Side-chain requirements for a nanobody against a DUF429 protein

The site considered here, on a DUF429 domain-containing protein from Accumulibacter sp., poses a problem of mixed chemistry. Aliphatic side chains from helices and strands lie beside a histidine, an exposed glycine and an acidic loop residue. A binder has to cover the nonpolar surface while supplying partners for the polar groups that it shields from water.

Target sequence, possibly one domain of the protein: MSGELVVGIDPGLSGAIAALNREGAIVALADTPVLHVAGSRRVLSLAALSHLLRGIDPSRALLERQSARPGEGVVSSFTTGRGFGELLGVLAALGIPHDDILPQSWRRIIGLPPGSDKDASRLLAIRSWPEARQDLKLAKHHGRAEALLIAEVARRRHFIGDRVPLRVLPARLLTGNASCDMTPGNASDIRATCTAHTGCEAHGIPRCGICKPCASKADAPT

Starting nanobody (VHH) sequence: QVQLVESGGGLVQPGGSLRLSCAASGSFRTILYMGWYRQAPGEQRESVASMNLSGRAYYADSVKGRFTISRDNAKNTVALQMNSLKPEDTAVYYCHAQALSIIRGGQYWGQGTQVTVSS

This is the structural model for those sequences.
């Protein structure tokens, strides 16, 4: 029957929420629900957010971590912190297991080049989910693309012991420089026959979490 | 908008079984819940069963153990397997879908299908 869902979240008022099934198909993709209030301000719609997350009922959520930046105004930092805290509060109240992840970490896991921009994220998501092109083709859809990519990280982590296909293939793996069989259509098993113990070269990151050699390195002493 | 089309109602004897089916079509938004309500003459419409996107099912106490809801997210279909039917289950059964927006315009209803449980 219907199976477990995982959620990726790009926090913030211009962010999004994406749900993937075990096979990596999109089950839900929504912009962060907001209310428009006086003075052109926007706030999270906690009622709509709770309704959405309750209807998805994910087994795991992964959020991009947010933090104050040097030089950021006090009001902006407070608004960011409040929105992030509200999102965490809703997830906790609904009993949804969740973690956050640094932007550079999920980008590295997915195989985005260091310093790549939000167009790179969007183009990668379009390649990976061509059925969602109409929802991803505009620059303002950056949050949707990032939510999908974060959801793919969540999916890989949640189902790592299962035979599930990779949905997102880094460009590096598509060039044939790695010894892993990661070609589209032939990458049918996360646990499959990746013989490269050079996870950083094969997957473009030091710890990809995709293949057996890379996953086991996380436990090795250094 | 979303249109809901039901099928599978009819007349059965007590203890019999029926399977209701419903398909959603039209402009798709995320449909968070699909399920079934019923209304007997002179009664308020009541929830029978619903299923969210992850496959969690919610049943009215009066039908637990007898009815089984199932949902196919890819096809946007929902079905209700009704076993051990009782005369009290006689009602018009409506397919129901709840989309993302809970404030307005987020609920969709089928036209209803009659289920009659009688000797």
């Amino acid at each position: 029957m219907s199976g477990e869902l995982v959620v990726g979240i790009d926090p913030g008022l211009s962010g999004a929420i994406a749900a993937l099934n075990r096979e990596g198909a999109i089950v839900a993709l929504a912009d962060t629900p907001v209310l428009h209030v006086a003075g052109s301000r926007r706030v999270l719609s906690l009622a709509a957010l709770s309704h959405l997350l309750r209807g998805i009922d994910p087994s795991r959520a992964l959020l991009e971590r947010q933090s104050a930046r040097p030089g950021e105004g006090v009001v902006s930092s407070f608004t960011t912190g409040r929105g992030f805290g509200e999102l965490l509060g809703v997830l906790a109240a609904l009993g949804i297991p969740h973690d956050d992840i640094l932007p550079q970490s999920w980008r590295r896991i997915i195989g985005l080049p260091p310093g790549s921009d939000k167009d790179a994220s969007r183009l990668l998501a379009i390649r990976s989910w061509p059925e969602a092109r109409q929802d991803l083709k505009l620059a303002k859809h950056h949050g949707r693309a990032e939510a999908l990519l974060i959801a793919e990280v969540a999916r890989r982590r949640h189902f790592i012991g299962d035979r599930v296909p990779l949905r997102v293939l880094p460009a590096r793996l598509l060039t044939g420089n790695a010894s892993c069989d990661m070609t589209p259509g032939n990458a049918s098993d996360i646990r499959a026959t990746c013989t490269a113990h050079t996870g950083c070269e094969a997957h473009g990151i030091p710890r990809c979490g995709i293949c057996k050699p890379c996953a086991s390195k996380a436990d090795a002493p250094t | 908008q979303v249109q809901l089309v039901e099928s599978g109602g009819g007349l059965v004897q007590p203890g019999g079984s029926l399977r209701l089916s419903c398909a959603a079509s039209g402009s798709f938004r995320t449909i968070l819940y699909m399920g079934w309500y019923r209304q007997a003459p002179g009664e308020q419409r009541e929830s029978v069963a619903s299923m969210n996107l992850s496959g969690r099912a919610y049943y009215a106490d009066s039908v637990k153990g007898r009815f089984t809801i199932s949902r196919d997210n890819a096809k946007n279909t929902v079905a209700l397997q009704m076993n051990s039917l009782k005369p009290e289950d006689t009602a018009v059964y409506y397919c129901h879908a709840q989309a993302l927006s809970i404030i307005r315009g987020g609920q969709y209803w089928g036209q209803g299908t009659q289920v009659t449980v009688s000797s």

Residues are numbered sequentially along each chain, without an antibody numbering scheme. Mutations always refer to the binder, and target residues are labelled as such. Every structure and every effect on binding described here comes from computational prediction, and none has been measured.

In the starting model, binder L32 and Y33 of CDR1 lie against the helix that carries target H51 and G55. CDR2 gathers around target G55 and D57, while binder Q98 and L100 of CDR3 meet target H51 and L52, respectively. Each variant is built on, and compared with, the best design so far, termed the current lead.

1. G55S/A99E alters two marginal positions: binder G55 in CDR2 grazes target S2, and binder A99 in CDR3 grazes target H51. Predicted binding is essentially unchanged, and the starting design remains the lead. The serine only brushes target G3, and the glutamate stays at the edge of target H51. Binder S54 trades its hydrogen bond to the side chain of target D57 for bonds to the backbone of target I56 and D57. Neither new residue seems to engage enough surface to matter.

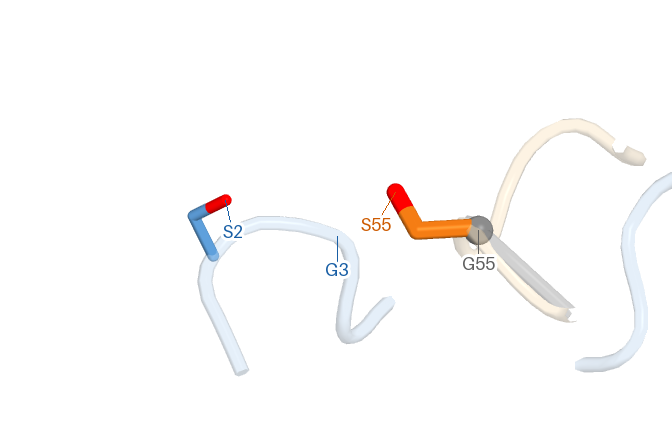
G55S is shown beside target S2 and G3, with the old side chain in gray, the new one in orange and target residues in blue, as in all close-ups. Only one of the repeated predictions is pictured each time, with dashes for its possible hydrogen bonds; the text counts only contacts that most of the models share.

2. In Y33I/S54N, the tyrosine being replaced rests on target H51 and G55, while the serine contacts target L5 and hydrogen-bonds to target D57. The variant ranks far lower and is discarded. It has no reliable pose from which to read contacts. Isoleucine lacks the flat face of a ring, and asparagine needs more room than serine, so either mutation could be responsible.

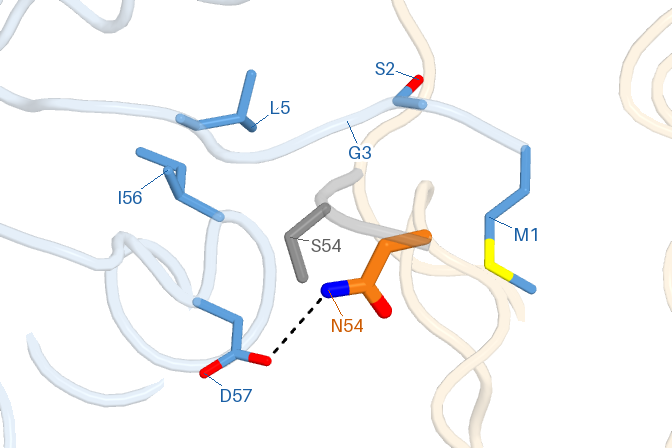
S54N is shown with its target surroundings, including L5, I56 and D57.

3. Y33D/S54K puts charges at the same two positions, removing the ring over the target helix and the hydroxyl beside target D57. This variant is predicted to bind worse and is not kept. Its placement on the target is uncertain. Lysine could in principle pair with target D57, but it may be too long for the space, and aspartate may be costly to bury against the helix.

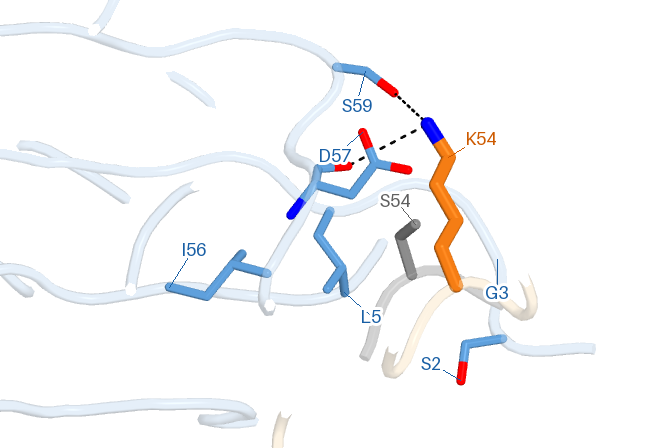
S54K is shown near target L5, I56, D57 and S59.

4. L32G/L53M changes two leucines. Binder L32 in CDR1 covers target H51, L52 and G55; binder L53 in CDR2 lies against target V27, G55 and I56, with a main-chain hydrogen bond to that glycine. The variant ranks below the lead, and both leucines stay. No dependable complex is obtained. Glycine removes a nonpolar side chain and loosens the loop, a plausible cost, although the methionine may also contribute.

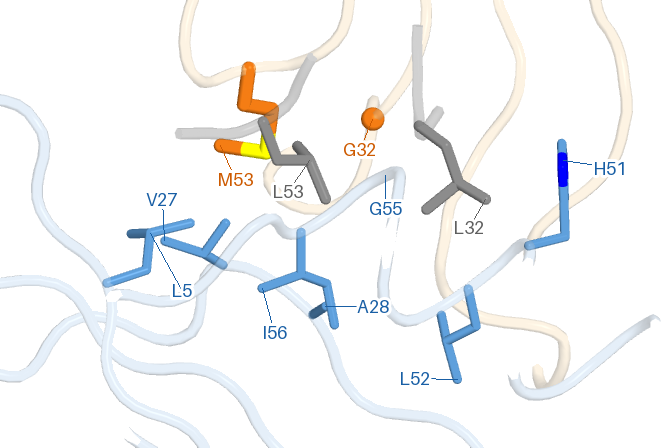
L32G and L53M are shown among target V27, H51, L52, G55 and I56.

5. G55L, made alone, places a large aliphatic side chain where the CDR2 glycine only skims target S2. The modelled interface improves, and the variant becomes the current lead. The leucine settles against target G3, and binder N73 in the framework now reaches target V27, although binder Y33 loses contact with target H51. Leucine probably helps by covering the exposed backbone of the target's N-terminal loop, which the serine of variant 1 hardly reaches.

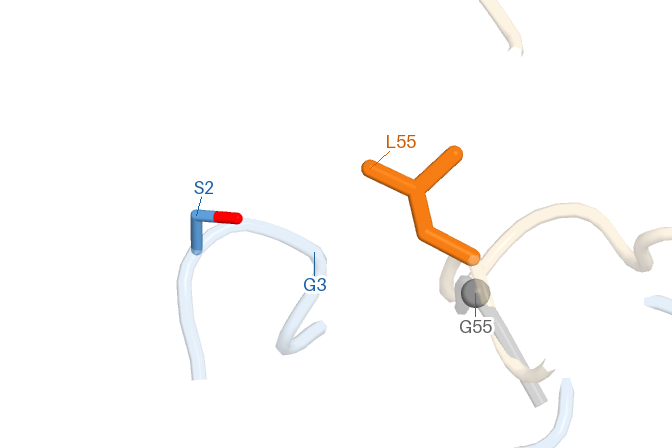
G55L is shown next to target S2 and G3.

6. L32N/L53M returns to the two leucines that flank target G55, the first also covering target H51 and L52, the second target V27 and I56. Predicted binding is much weaker, so the lead is unchanged. The model cannot place this variant with confidence. Asparagine is close to leucine in size, but its amide would be poorly satisfied against target L52. Because L53M is also present in variant 4, the methionine could instead account for both results.

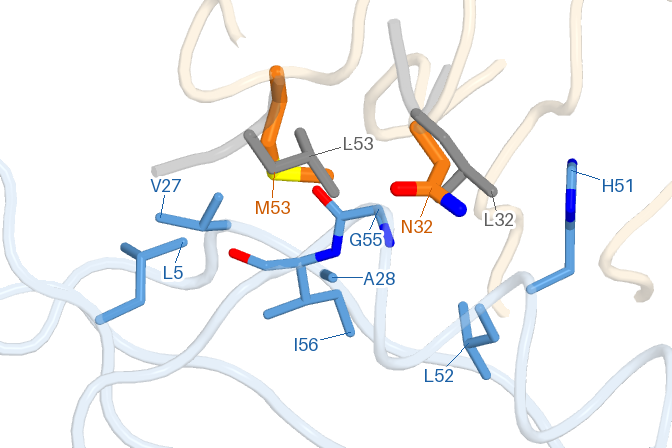
L32N and L53M are shown with target V27, H51, L52, G55 and I56.

7. L32T/Y33A shortens two adjacent CDR1 side chains, the leucine spanning target H51, L52 and G55 and the tyrosine resting on target G55. The modelled interface deteriorates sharply, and neither mutation is retained. No trustworthy pose emerges. A glycine in a helix leaves a shallow hollow for a partner to fill, and these smaller residues probably cannot fill it.

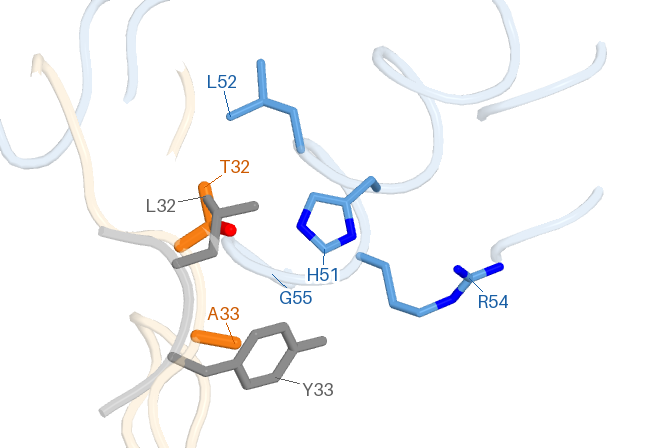
L32T and Y33A are shown facing target H51, L52, R54 and G55.

8. Y33D/A99M exchanges the ring on target G55 for a carboxylate and lengthens the CDR3 alanine at the fringe of target H51. It ranks well below the lead and is dropped. The binding geometry is again unresolved. Since variant 1 accommodates a larger residue at binder position 99, suspicion falls more on the aspartate, though neither mutation is tested alone.

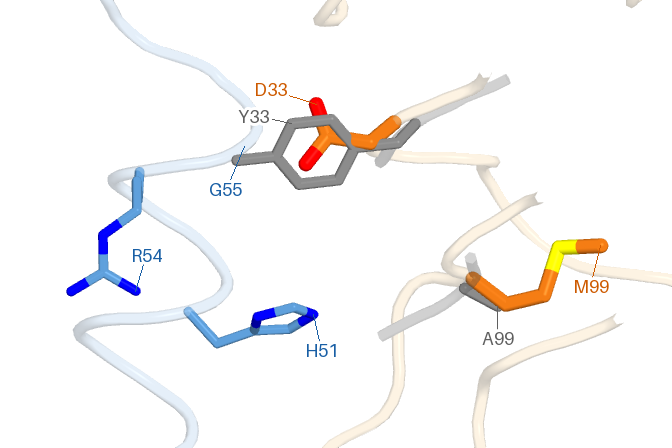
Y33D and A99M are shown near target H51, R54 and G55.

9. L100W/I103G lies wholly in CDR3, where the leucine touches target L52 and the isoleucine has no persistent target contact. The variant is predicted to bind far better and takes over as lead, carrying both mutations forward. Tryptophan spreads across target A30, P33, A48, H51 and L52, and forms a hydrogen bond to the backbone of target A48. The glycine remains out of contact. A broad indole covering this largely nonpolar patch is the likeliest explanation, but the glycine may also help the loop adopt a suitable shape.

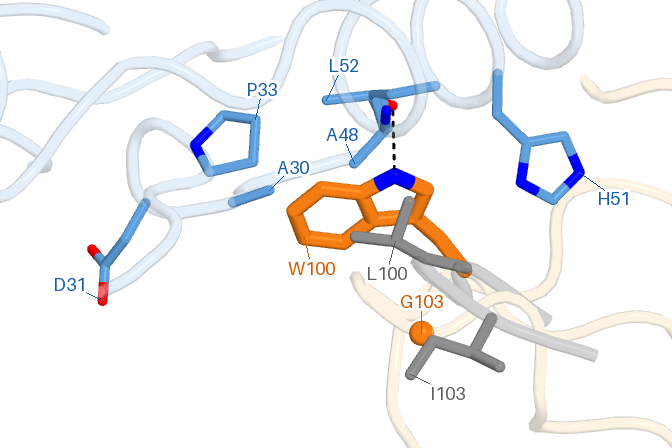
L100W and I103G are shown with target A30, P33, A48, H51 and L52.

10. Q98F substitutes an aromatic ring for the CDR3 glutamine that lies against target H51. Predicted binding weakens greatly, and glutamine is kept. Phenylalanine still contacts the histidine, but other packing is lost: binder L32 from target H51, binder L53 from target G55, and binder S54 from target L5. New hydrogen bonds from binder T30 and S54 to the target backbone apparently do not compensate. The rigid ring may push the neighbouring loops out of register.

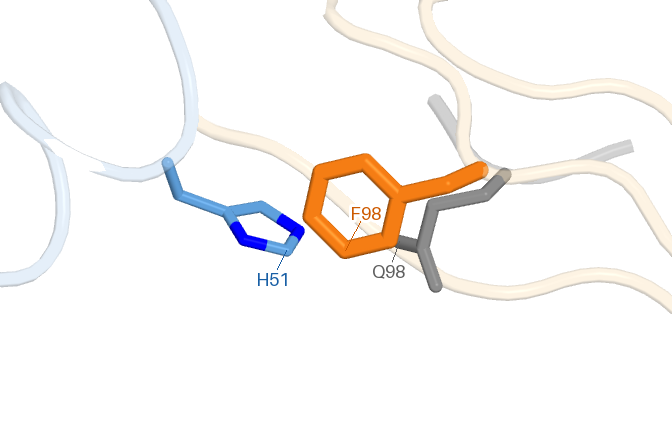
Q98F is shown beside target H51.

11. I31V removes one carbon from a CDR1 residue that has no stable contact with the target. The variant ranks lower, leaving the lead in place. Valine makes no steady contact either, and the one difference is that binder L53 ceases to pack against target G55. The contacts explain little here; isoleucine may support the loops from within the nanobody.

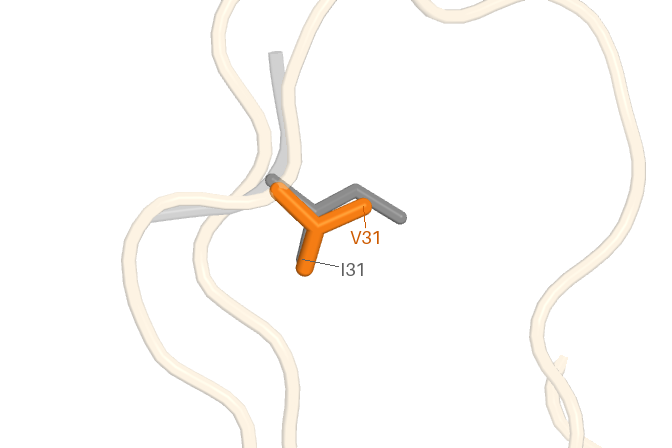
I31V is shown with no target residue close enough to be drawn.

12. R29D/G105A reverses a charge in CDR1 and adds a methyl group in CDR3, at positions that do not consistently touch the target. The variant ranks about level with the lead, which is retained. The aspartate skims target L29 and the alanine target H51. Binder T30, S54 and Q98 gain hydrogen bonds, while binder W100 loses its contact with target A30 and its bond to target A48. These gains and losses may roughly cancel.

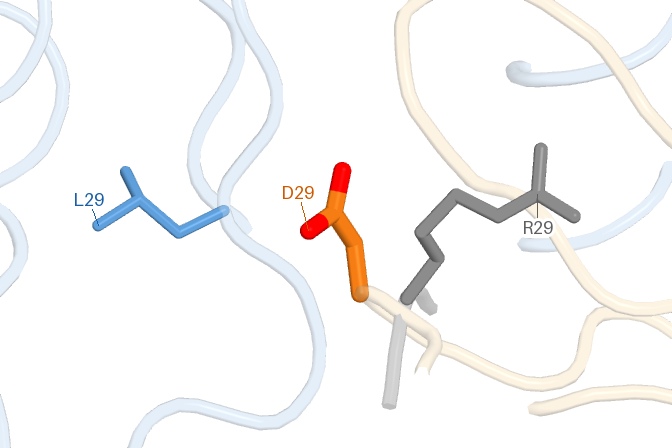
R29D is shown near target L29.

13. T30N/S54L replaces a CDR1 threonine on the margin of target A28 and L29, together with the CDR2 serine that meets target L5 and bonds to target D57. The modelled interface deteriorates severely, and the variant is set aside. It yields no credible pose. Leucine cannot hydrogen-bond through its side chain and, like asparagine and lysine, is larger than serine. This suggests restricted space at binder position 54, although each of those replacements comes with a second mutation.

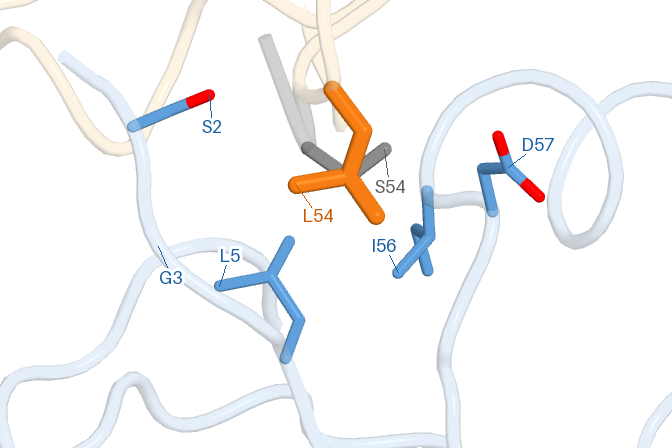
S54L is shown among target G3, L5, I56 and D57.

14. Y33F removes only the hydroxyl from the CDR1 ring lying on target G55. Predicted binding is weaker, so tyrosine stays. Phenylalanine actually touches more of the helix, meeting target H51, R54 and G55. Binder S54, however, leaves target L5 and shifts its hydrogen bonding from the side chain of target D57 to nearby backbone. A similar shift is tolerated in variant 1, so the explanation is incomplete, but the hydroxyl may help to position the binder.

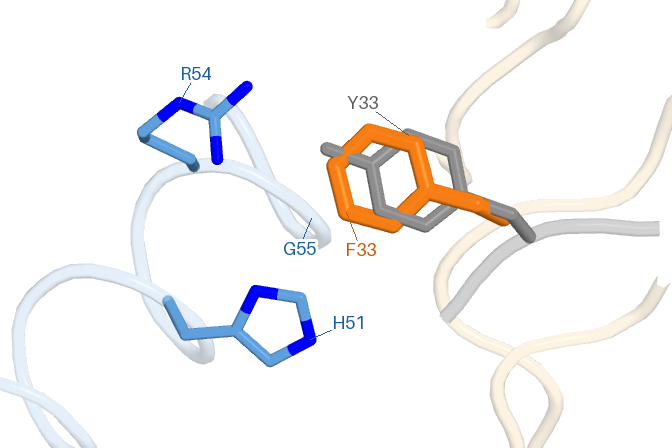
Y33F is shown against target H51, R54 and G55.

15. T30M/G105A alters the CDR1 threonine that brushes target A28 and L29 and the CDR3 glycine that lacks a regular contact. The variant is predicted to bind better, and both mutations enter the lead. Methionine now packs against those two strand residues, while alanine just reaches target H51. Binder Q98 exchanges packing for a hydrogen bond to that histidine. The gain comes despite binder R29 approaching the like-charged target R144, and binder W100 losing its contact with target H51 and its bond to target A48. Methionine's longer nonpolar reach is the probable cause, since G105A brings no net gain in variant 12, but neither mutation is isolated.

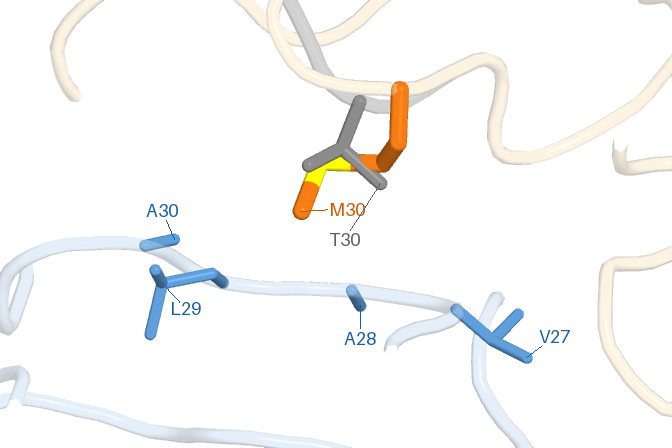
T30M is shown along target V27, A28, L29 and A30.

16. W100M puts a flexible chain in place of the CDR3 indole that covers target A30, P33, A48 and L52. The modelled interface deteriorates, and tryptophan is retained. Methionine touches only target L52, much as the original leucine does, and a new contact between binder M30 and target L52 does not make up the difference. This single mutation supports the inference that the patch needs breadth as well as hydrophobicity.

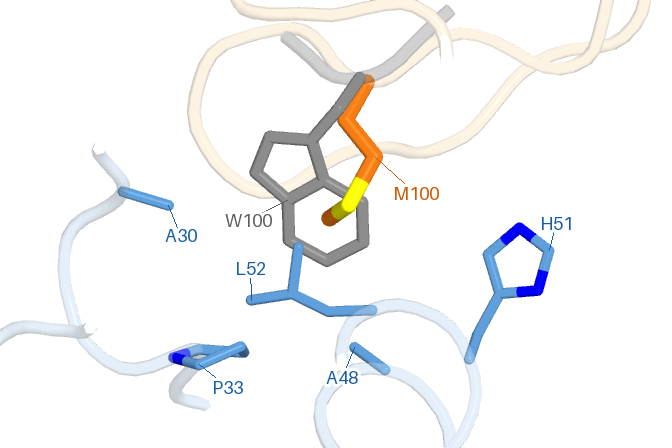
W100M is shown with target A30, P33, A48, H51 and L52.

17. N52D/L55V changes two CDR2 residues: the asparagine that rests on target G55 and hydrogen-bonds to target D57, and the leucine covering target G3. The variant ranks much lower and is not adopted. Its pose cannot be established with confidence. Aspartate would replace a hydrogen-bond donor with a negative charge beside target D57, making repulsion likely, and the shorter valine may also fall short of target G3.

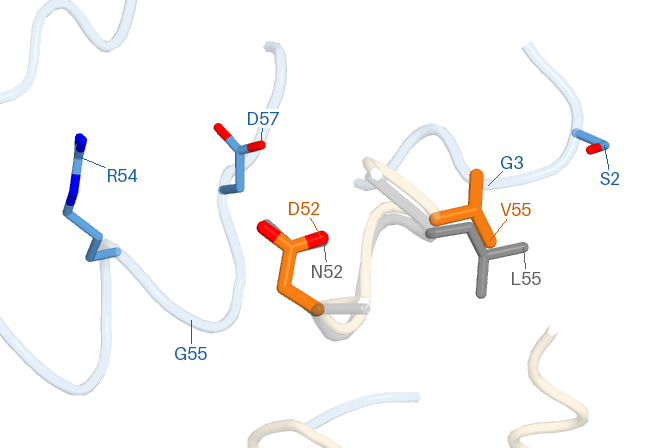
N52D and L55V, laid onto the earlier design's pose, are shown near target G3, R54, G55 and D57.

The best design overall is variant 15, which carries T30M/G55L/L100W/I103G/G105A. It is predicted to bind far better than the starting nanobody, and its interface is modelled with confidence.

Final sequence: QVQLVESGGGLVQPGGSLRLSCAASGSFRMILYMGWYRQAPGEQRESVASMNLSLRAYYADSVKGRFTISRDNAKNTVALQMNSLKPEDTAVYYCHAQAWSIGRAGQYWGQGTQVTVSS

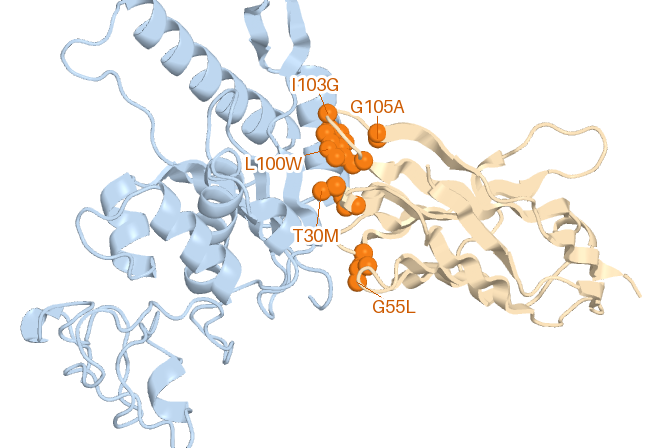
The whole final complex is shown with the target in pale blue, the binder in pale orange and the side chains that differ from the start as orange spheres.

Against this target, the predictions favor a close fit around target G55, extended by nonpolar contacts on either side. Binder L32, Y33 and L53 form the core, with tyrosine preferred even to phenylalanine. Binder W100 supplies a broad aromatic surface over target A30, P33, A48 and L52. Long nonpolar side chains suit the edges, with binder L55 on target G3 and, less certainly, binder M30 on target A28 and L29.

The polar part of the site appears to want complementary partners: compact hydrogen-bond donors at binder N52 and S54, and a positive charge at binder R56, all directed at target D57, with binder Q98 serving target H51. Binder R29 pairs with target D135 in the final model, but it also lies near target R144 and has not been shown to be essential. The predictions argue against an aromatic ring at binder position 98, trimming binder I31 or shrinking binder W100. On the weaker evidence of paired mutations, they also disfavor small or polar replacements for binder L32, nonaromatic residues at binder position 33, bulk at binder position 54, and negative charge facing target D57.